Q: The target is a bacterial GIY-YIG nuclease family protein: MKVIYKITYPNGKIYIGSDLTDSINYFGSASNELIEQDFTREERRDFTIRKEILWESETASDKEVRRKEKEYIREYQSNDPEIGYNQRPKPRGGVKKAA

The starting binder is a nanobody, numbered sequentially along its chain: QVQLVESGGALVQPGGSLRLSCAASGFTSSIISMRWYRQAPGKEREWVAAISLRHGRTTYEDSVKGRFTISRDDARNTVYLQMNSLKPEDTAVYYCAALLRYRRRRLGRRGITTHWGQGTQVTVSS

Computed backbone of the complex, before any changes:
Amino acid sequence: MKVIYKITYPNGKIYIGSDLTDSINYFGSASNELIEQDFTREERRDFTIRKEILWESETASDKEVRRKEKEYIREYQSNDPEIGYNQRPKPRGGVKKAA
Amino acid sequence: QVQLVESGGALVQPGGSLRLSCAASGFTSSIISMRWYRQAPGKEREWVAAISLRHGRTTYEDSVKGRFTISRDDARNTVYLQMNSLKPEDTAVYYCAALLRYRRRRLGRRGITTHWGQGTQVTVSS
């Protein structure tokens, strides 16, 4: 089973990832630095994340899974630092402003 | 506390154009992204376009790229969807959605929540 998942962090920011092996402990490659900057030590004491499956397939190719992942990143704009923690693809178009 | 009102849905011929509007009111300062979704009869709701409000970045679902344009008017708290070269496959109820980010926990709300409008019907038929 190949999956596309969404992680929701305690501040509501999100991360979109894919898992080609349906690994229950896989949470992707979100930026540790960006996440650490967003939470004080006290906030990390109540640090619950939610992983949910957005899409799954037993038959899709890895190429199709990566295409769907990019589509979800476009939908959620999770590579915008105000919205999420995806580092790729880099955001383009619009006025750059501090996140 | 946020209300979204879509307007502009109509019956149009294939190849025609239409502009949808989504007016946001209430507690709008927490809105970080506005989006359009659509739902055709018997199908699941699907994402169409998104715009980030701080940076103005736009993204589109593949089947509408080059035909649809999402834009905003900050003075009116309004987001638009300009739809050109309409096809019968574009027939759906179109929903506006707003992504709100709350920086601190509030009653049952943490981080980013989605608020939905009531929808506006677009029909593309000869």

All structures, and all effects of a change on binding, are computed rather than measured. What does R110Y in CDR3 do?

A: Computed binding goes up, making this the running best. Arg110 only grazes the target's Pro10 and Gly12, whereas Tyr110 rests against Asn11 and forms a backbone-to-backbone hydrogen bond with Pro10. The ring may seat this loop better. Elsewhere, binder Leu99 meets target Tyr76 and binder Arg109 pairs with target Asp46, though some other contacts disappear.

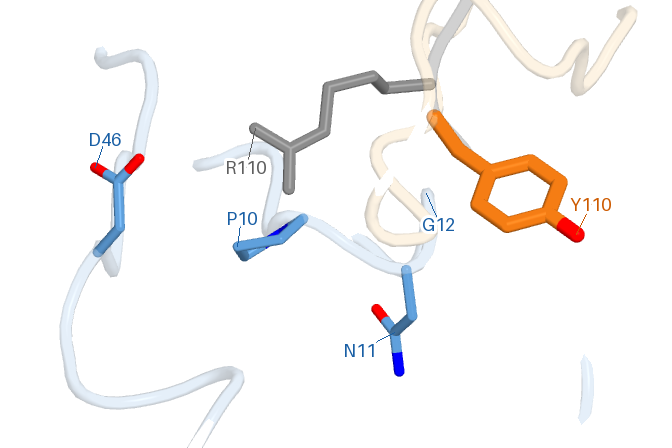
R110Y, with the old side chain gray, the new one orange, and target Pro10, Asn11, Gly12 and Asp46 blue. Dashes in these pictures mark polar contacts in a single prediction; a bond that most other predictions lack is treated as absent in the text.

Q: What about R54M in CDR2?

A: It is predicted to be neutral and is not kept. Methionine loses arginine's salt bridge to target Glu82 but still lies against it, suggesting that the charge is dispensable.

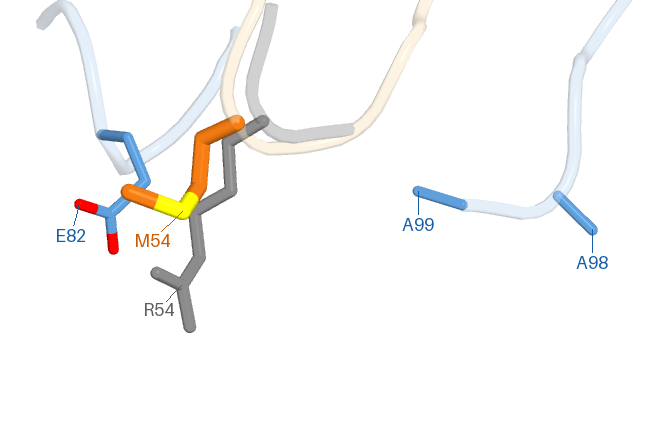
R54M with target Glu82, Ala98 and Ala99.

Q: And H55K/R109Q, in CDR2 and CDR3?

A: The design ranks higher and becomes the running best. Lys55 settles against the target's acidic Glu82, which histidine only brushes. Gln109 replaces a salt bridge to target Asp46 with a hydrogen bond to its backbone, while binder Arg106 takes over the bridge. Neither change can be credited alone.

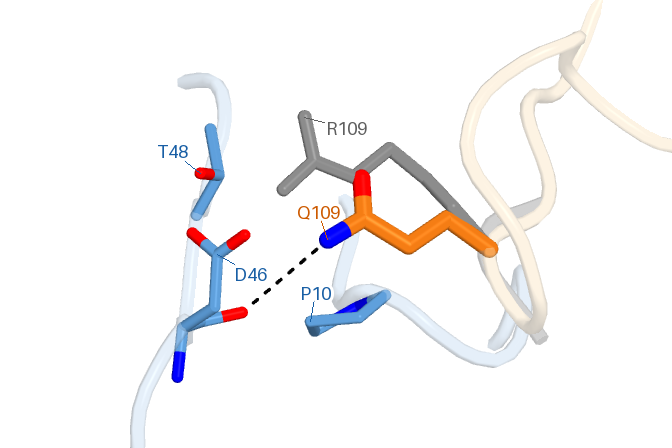
R109Q with target Pro10, Asp46 and Thr48.

Q: How does R101N in CDR3 fare?

A: Predicted affinity decreases sharply. Arg101 lies against target Gly12 and hydrogen-bonds to the backbone of Glu82. Asparagine, probably too short to reach, makes no lasting contact, and the binder shifts on the target. Arg101 stays.

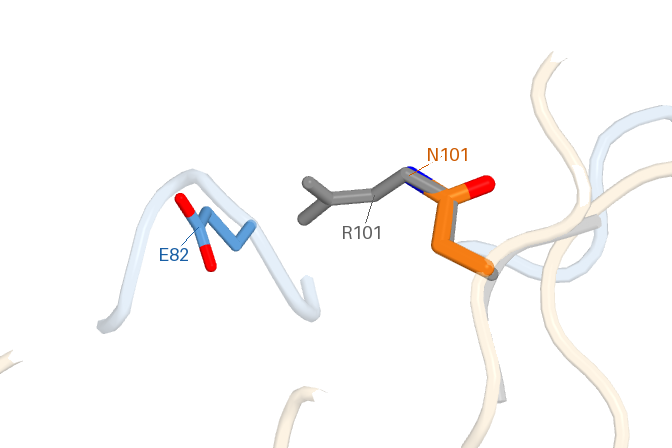
R101N with target Glu82, the old binder overlaid on the new pose.

Q: What happens with K55D?

A: It ranks far lower, so Lys55 remains. Aspartate may be repelled by target Glu82, which lysine touches, but the binder cannot be placed reliably, so its new contacts are unknown.

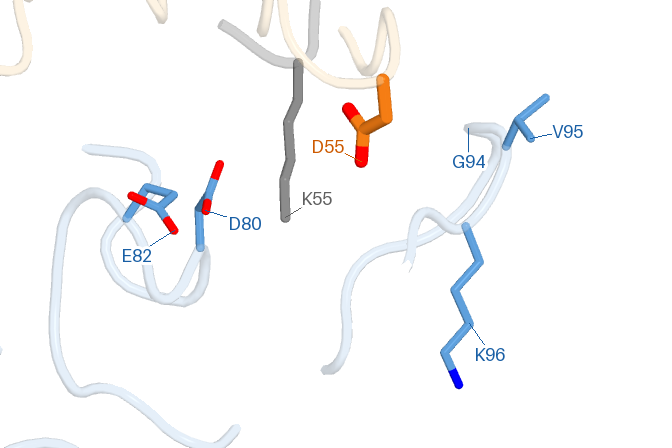
K55D with target Asp80, Glu82, Gly94, Val95 and Lys96.

Q: And T59E in CDR2?

A: It is predicted to be strongly deleterious and is dropped. Both side chains touch Arg74 in the target's helix, but only threonine hydrogen-bonds to its backbone. That bond seems more valuable than an opposite charge, although binder Arg106 also loses its salt bridge.

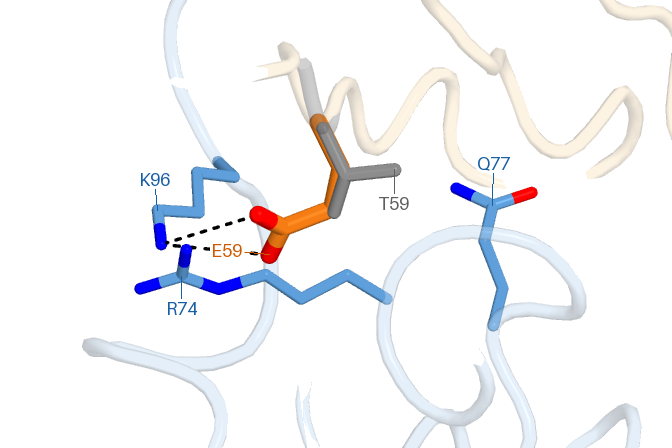
T59E with target Arg74, Gln77 and Lys96.

Q: What does R54Y/I112P do?

A: Computed binding goes down steeply, and neither change is kept. Tyr54 touches target Glu82 without the salt bridge. In CDR3, Pro112 keeps target Gly12 but trades Thr8 for Ile14, and binder Tyr110 loses its backbone bond. Since R54M tolerates losing the bridge, proline distorting the loop is a plausible but unisolated cause.

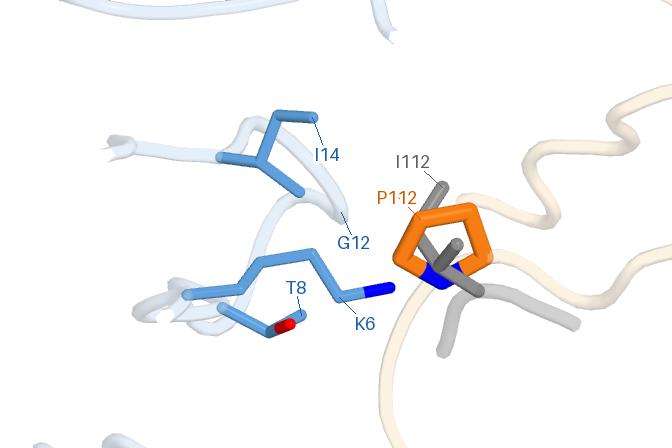
I112P with target Lys6, Thr8, Gly12 and Ile14.

Q: How about S52T/Y110D?

A: It ranks lower, and the running best stands. In CDR2, Thr52 touches target Gln77 but lacks serine's backbone hydrogen bond to it. Asp110 retains tyrosine's contacts, yet binder Leu99, Arg101 and Arg106 all lose interactions. Either change could be responsible.

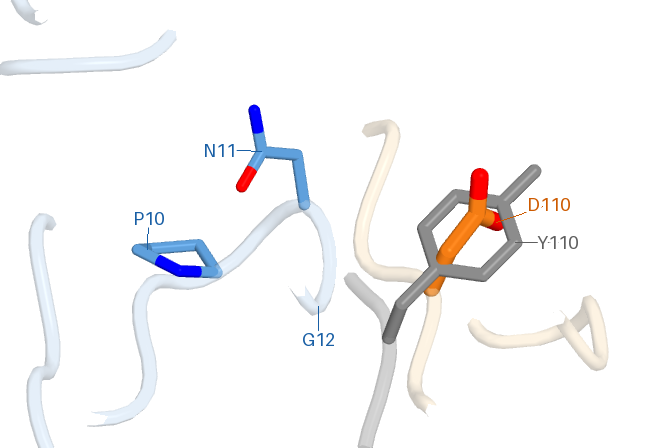
Y110D with target Pro10, Asn11 and Gly12.

Q: And R101F/R106K, both in CDR3?

A: Predicted affinity decreases greatly, so both arginines stay. Phe101 lies against target Asn11 and Gly12, but its ring cannot supply the hydrogen bond to the Glu82 backbone. Lys106 loses the salt bridge to target Asp46 and finds no stable partner.

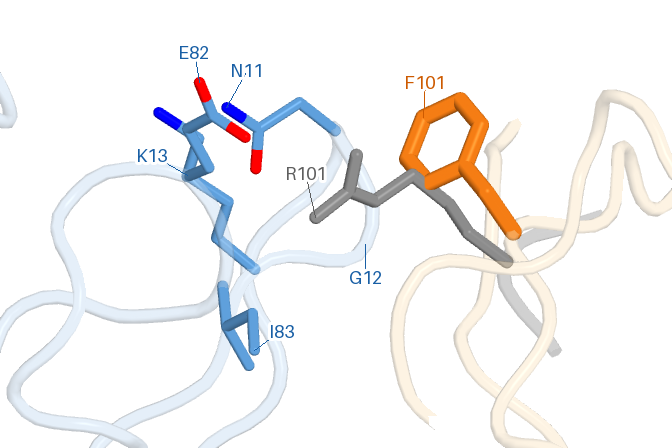
R101F with target Asn11, Gly12, Lys13, Glu82 and Ile83.

Q: What does R106H do alone?

A: Computed binding is about unchanged, and Arg106 is retained. Histidine also lets go of target Asp46, so that bridge appears expendable. This points to R101F as the likelier problem in the previous design.

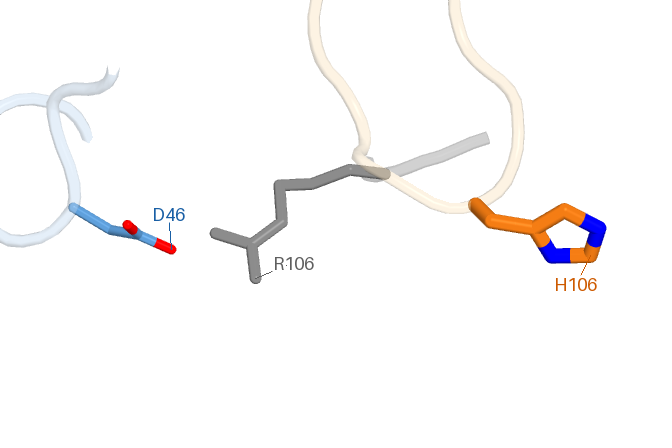
R106H with target Asp46.

Q: What about S52K?

A: The design ranks far lower and is set aside. Lysine gives up the backbone hydrogen bond to target Gln77, while gaining salt bridges to Asp80 and Glu82 and contact with Ile83. Those gains do not explain the drop; the position may need a small residue.

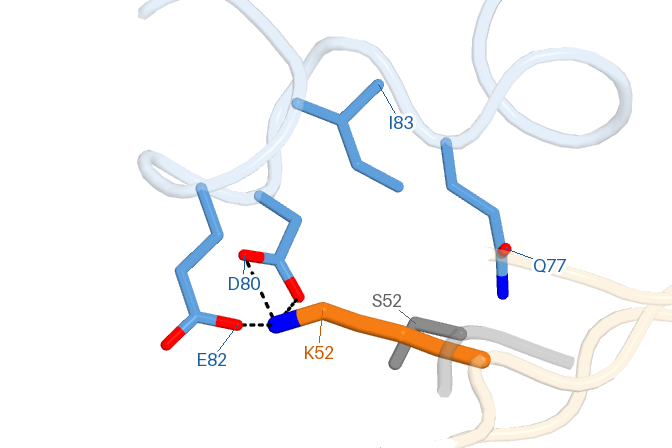
S52K with target Gln77, Asp80, Glu82 and Ile83.

Q: And I32L in CDR1?

A: It is predicted to be neutral, so Ile32 stays. Leucine sits more fully against target Ile83, which isoleucine only skims, but this hydrophobic contact and small rearrangements elsewhere bring no net advantage.

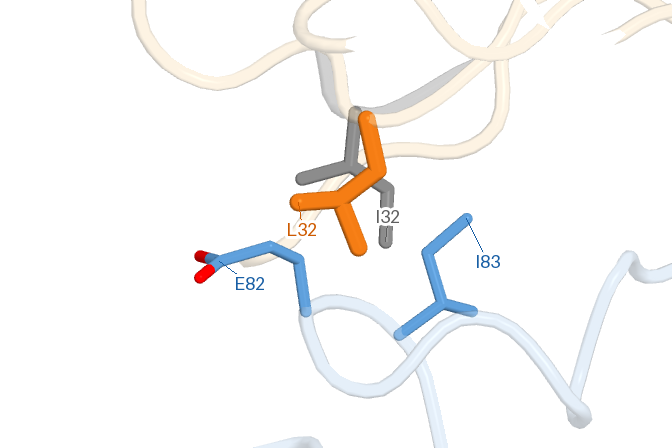
I32L with target Glu82 and Ile83.

Q: How does Y110T fare?

A: Computed binding goes down a long way. Threonine hydrogen-bonds to the backbone of target Asn11, but loses tyrosine's packing there and its bond to Pro10. Binder Leu99, Arg101 and Arg106 lose contacts, as in the Asp110 design, suggesting that the ring helps organize CDR3. Tyr110 stays.

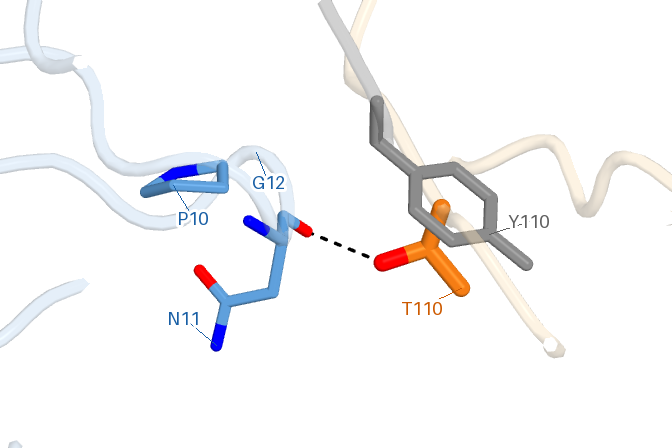
Y110T with target Pro10, Asn11 and Gly12.

Q: What happens with I112T?

A: Predicted affinity decreases, and Ile112 is kept. Isoleucine spans target Thr8 and Gly12, while the smaller, more polar threonine reaches only Gly12. Contact with the strand at Thr8, also lost with proline, seems to matter.

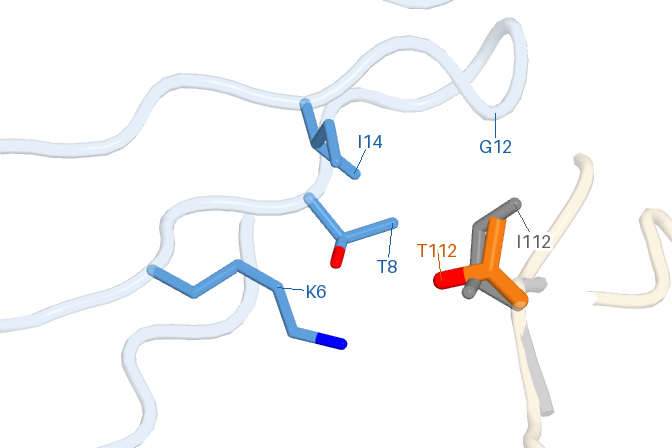
I112T with target Lys6, Thr8, Gly12 and Ile14.

Q: And R54K?

A: It ranks about level with the running best and is not adopted. Lysine, also long and positive, reproduces arginine's packing and salt bridge with target Glu82.

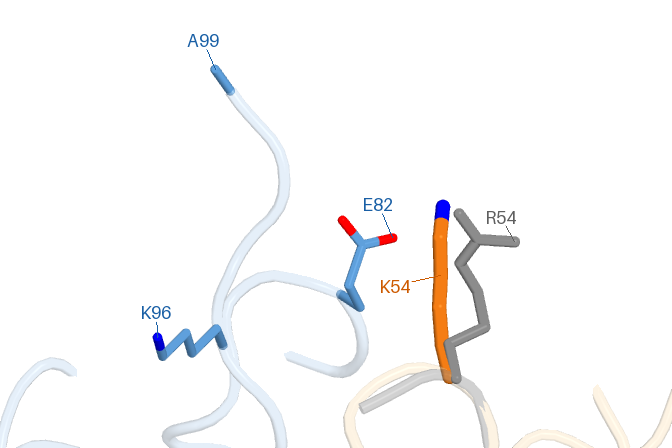
R54K with target Glu82, Lys96 and Ala99.

Q: What does S33L in CDR1 do?

A: It is predicted to be beneficial and joins the running best. Serine hardly reaches target Gln77, whereas leucine rests on both Tyr76 and Gln77, probably filling spare room at the helix's end. Nearby contacts rearrange: binder Ala50 replaces Ser52 in hydrogen-bonding to Gln77, and binder Arg57 gains a bond to the backbone of target Arg92.

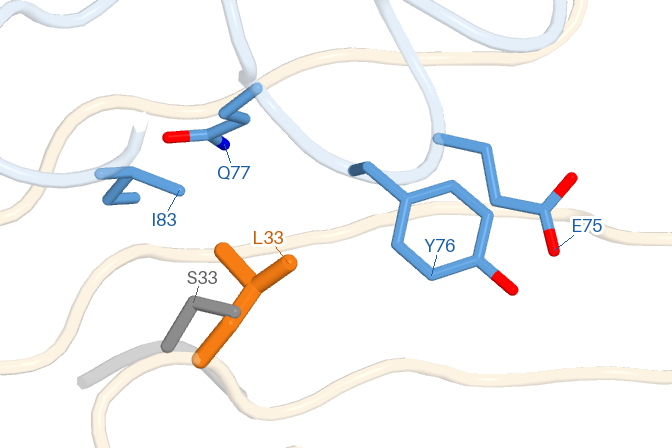
S33L with target Glu75, Tyr76, Gln77 and Ile83.

Q: How about R57G in CDR2?

A: Computed binding goes down, so Arg57 remains. Glycine keeps the backbone hydrogen bond to target Gln77 but, lacking a side chain, loses the packing on Gln77 and Pro91, the salt bridge to Asp80 and the bond to Arg92. Binder Arg54 also parts from target Glu82, perhaps because the loop loosens.

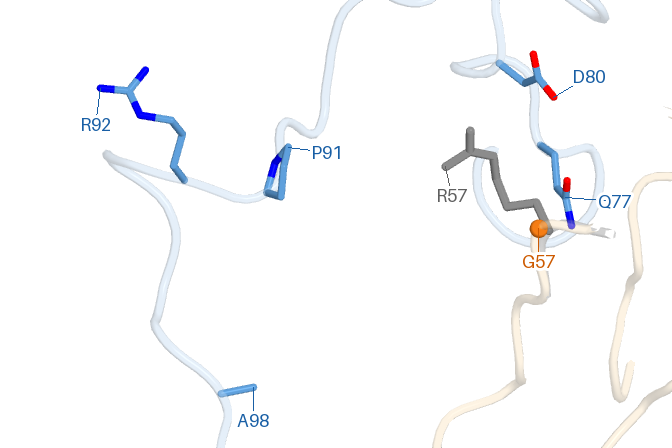
R57G with target Gln77, Asp80, Pro91 and Arg92.

Q: Which design is best overall?

A: S33L/H55K/R109Q/R110Y, which ranks far higher than the start and has a confidently predicted interface: QVQLVESGGALVQPGGSLRLSCAASGFTSSIILMRWYRQAPGKEREWVAAISLRKGRTTYEDSVKGRFTISRDDARNTVYLQMNSLKPEDTAVYYCAALLRYRRRRLGQYGITTHWGQGTQVTVSS

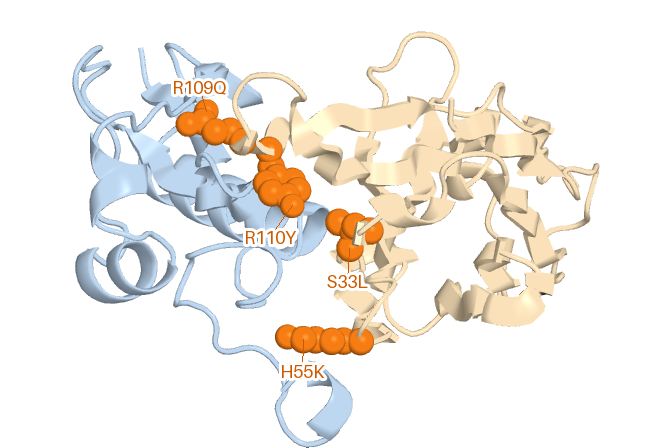
The final complex, with the target pale blue, the binder pale orange and the changed side chains as orange spheres.

Q: What does this target want from a binder?

A: The predictions favor a binder that covers the helix around target Arg74 to Tyr76 and holds the neighboring loops. In the binder's framework, Tyr37, Trp47, Tyr60 and Asp62 meet that helix, as does CDR1 Arg35, though none is varied here.

For packing, they favor a hydrophobic leucine at binder position 33, an aromatic tyrosine at 110 and isoleucine at 112. For polar contacts, they favor binder Thr59 and the long Arg57 and Arg101, all of which hydrogen-bond to the target's backbone. Binder position 52 does best as a small serine, and Lys55 and Gln109 are favored as a pair. Positions 32, 54 and 106 tolerate some substitution.

The predictions disfavor acidic residues at binder positions 55 and 59, lysine at 52, and shorter side chains at 57, 101, 110 and 112. Salt bridges alone are a poor guide: some vanish at no predicted cost, while a design that adds them can rank far lower.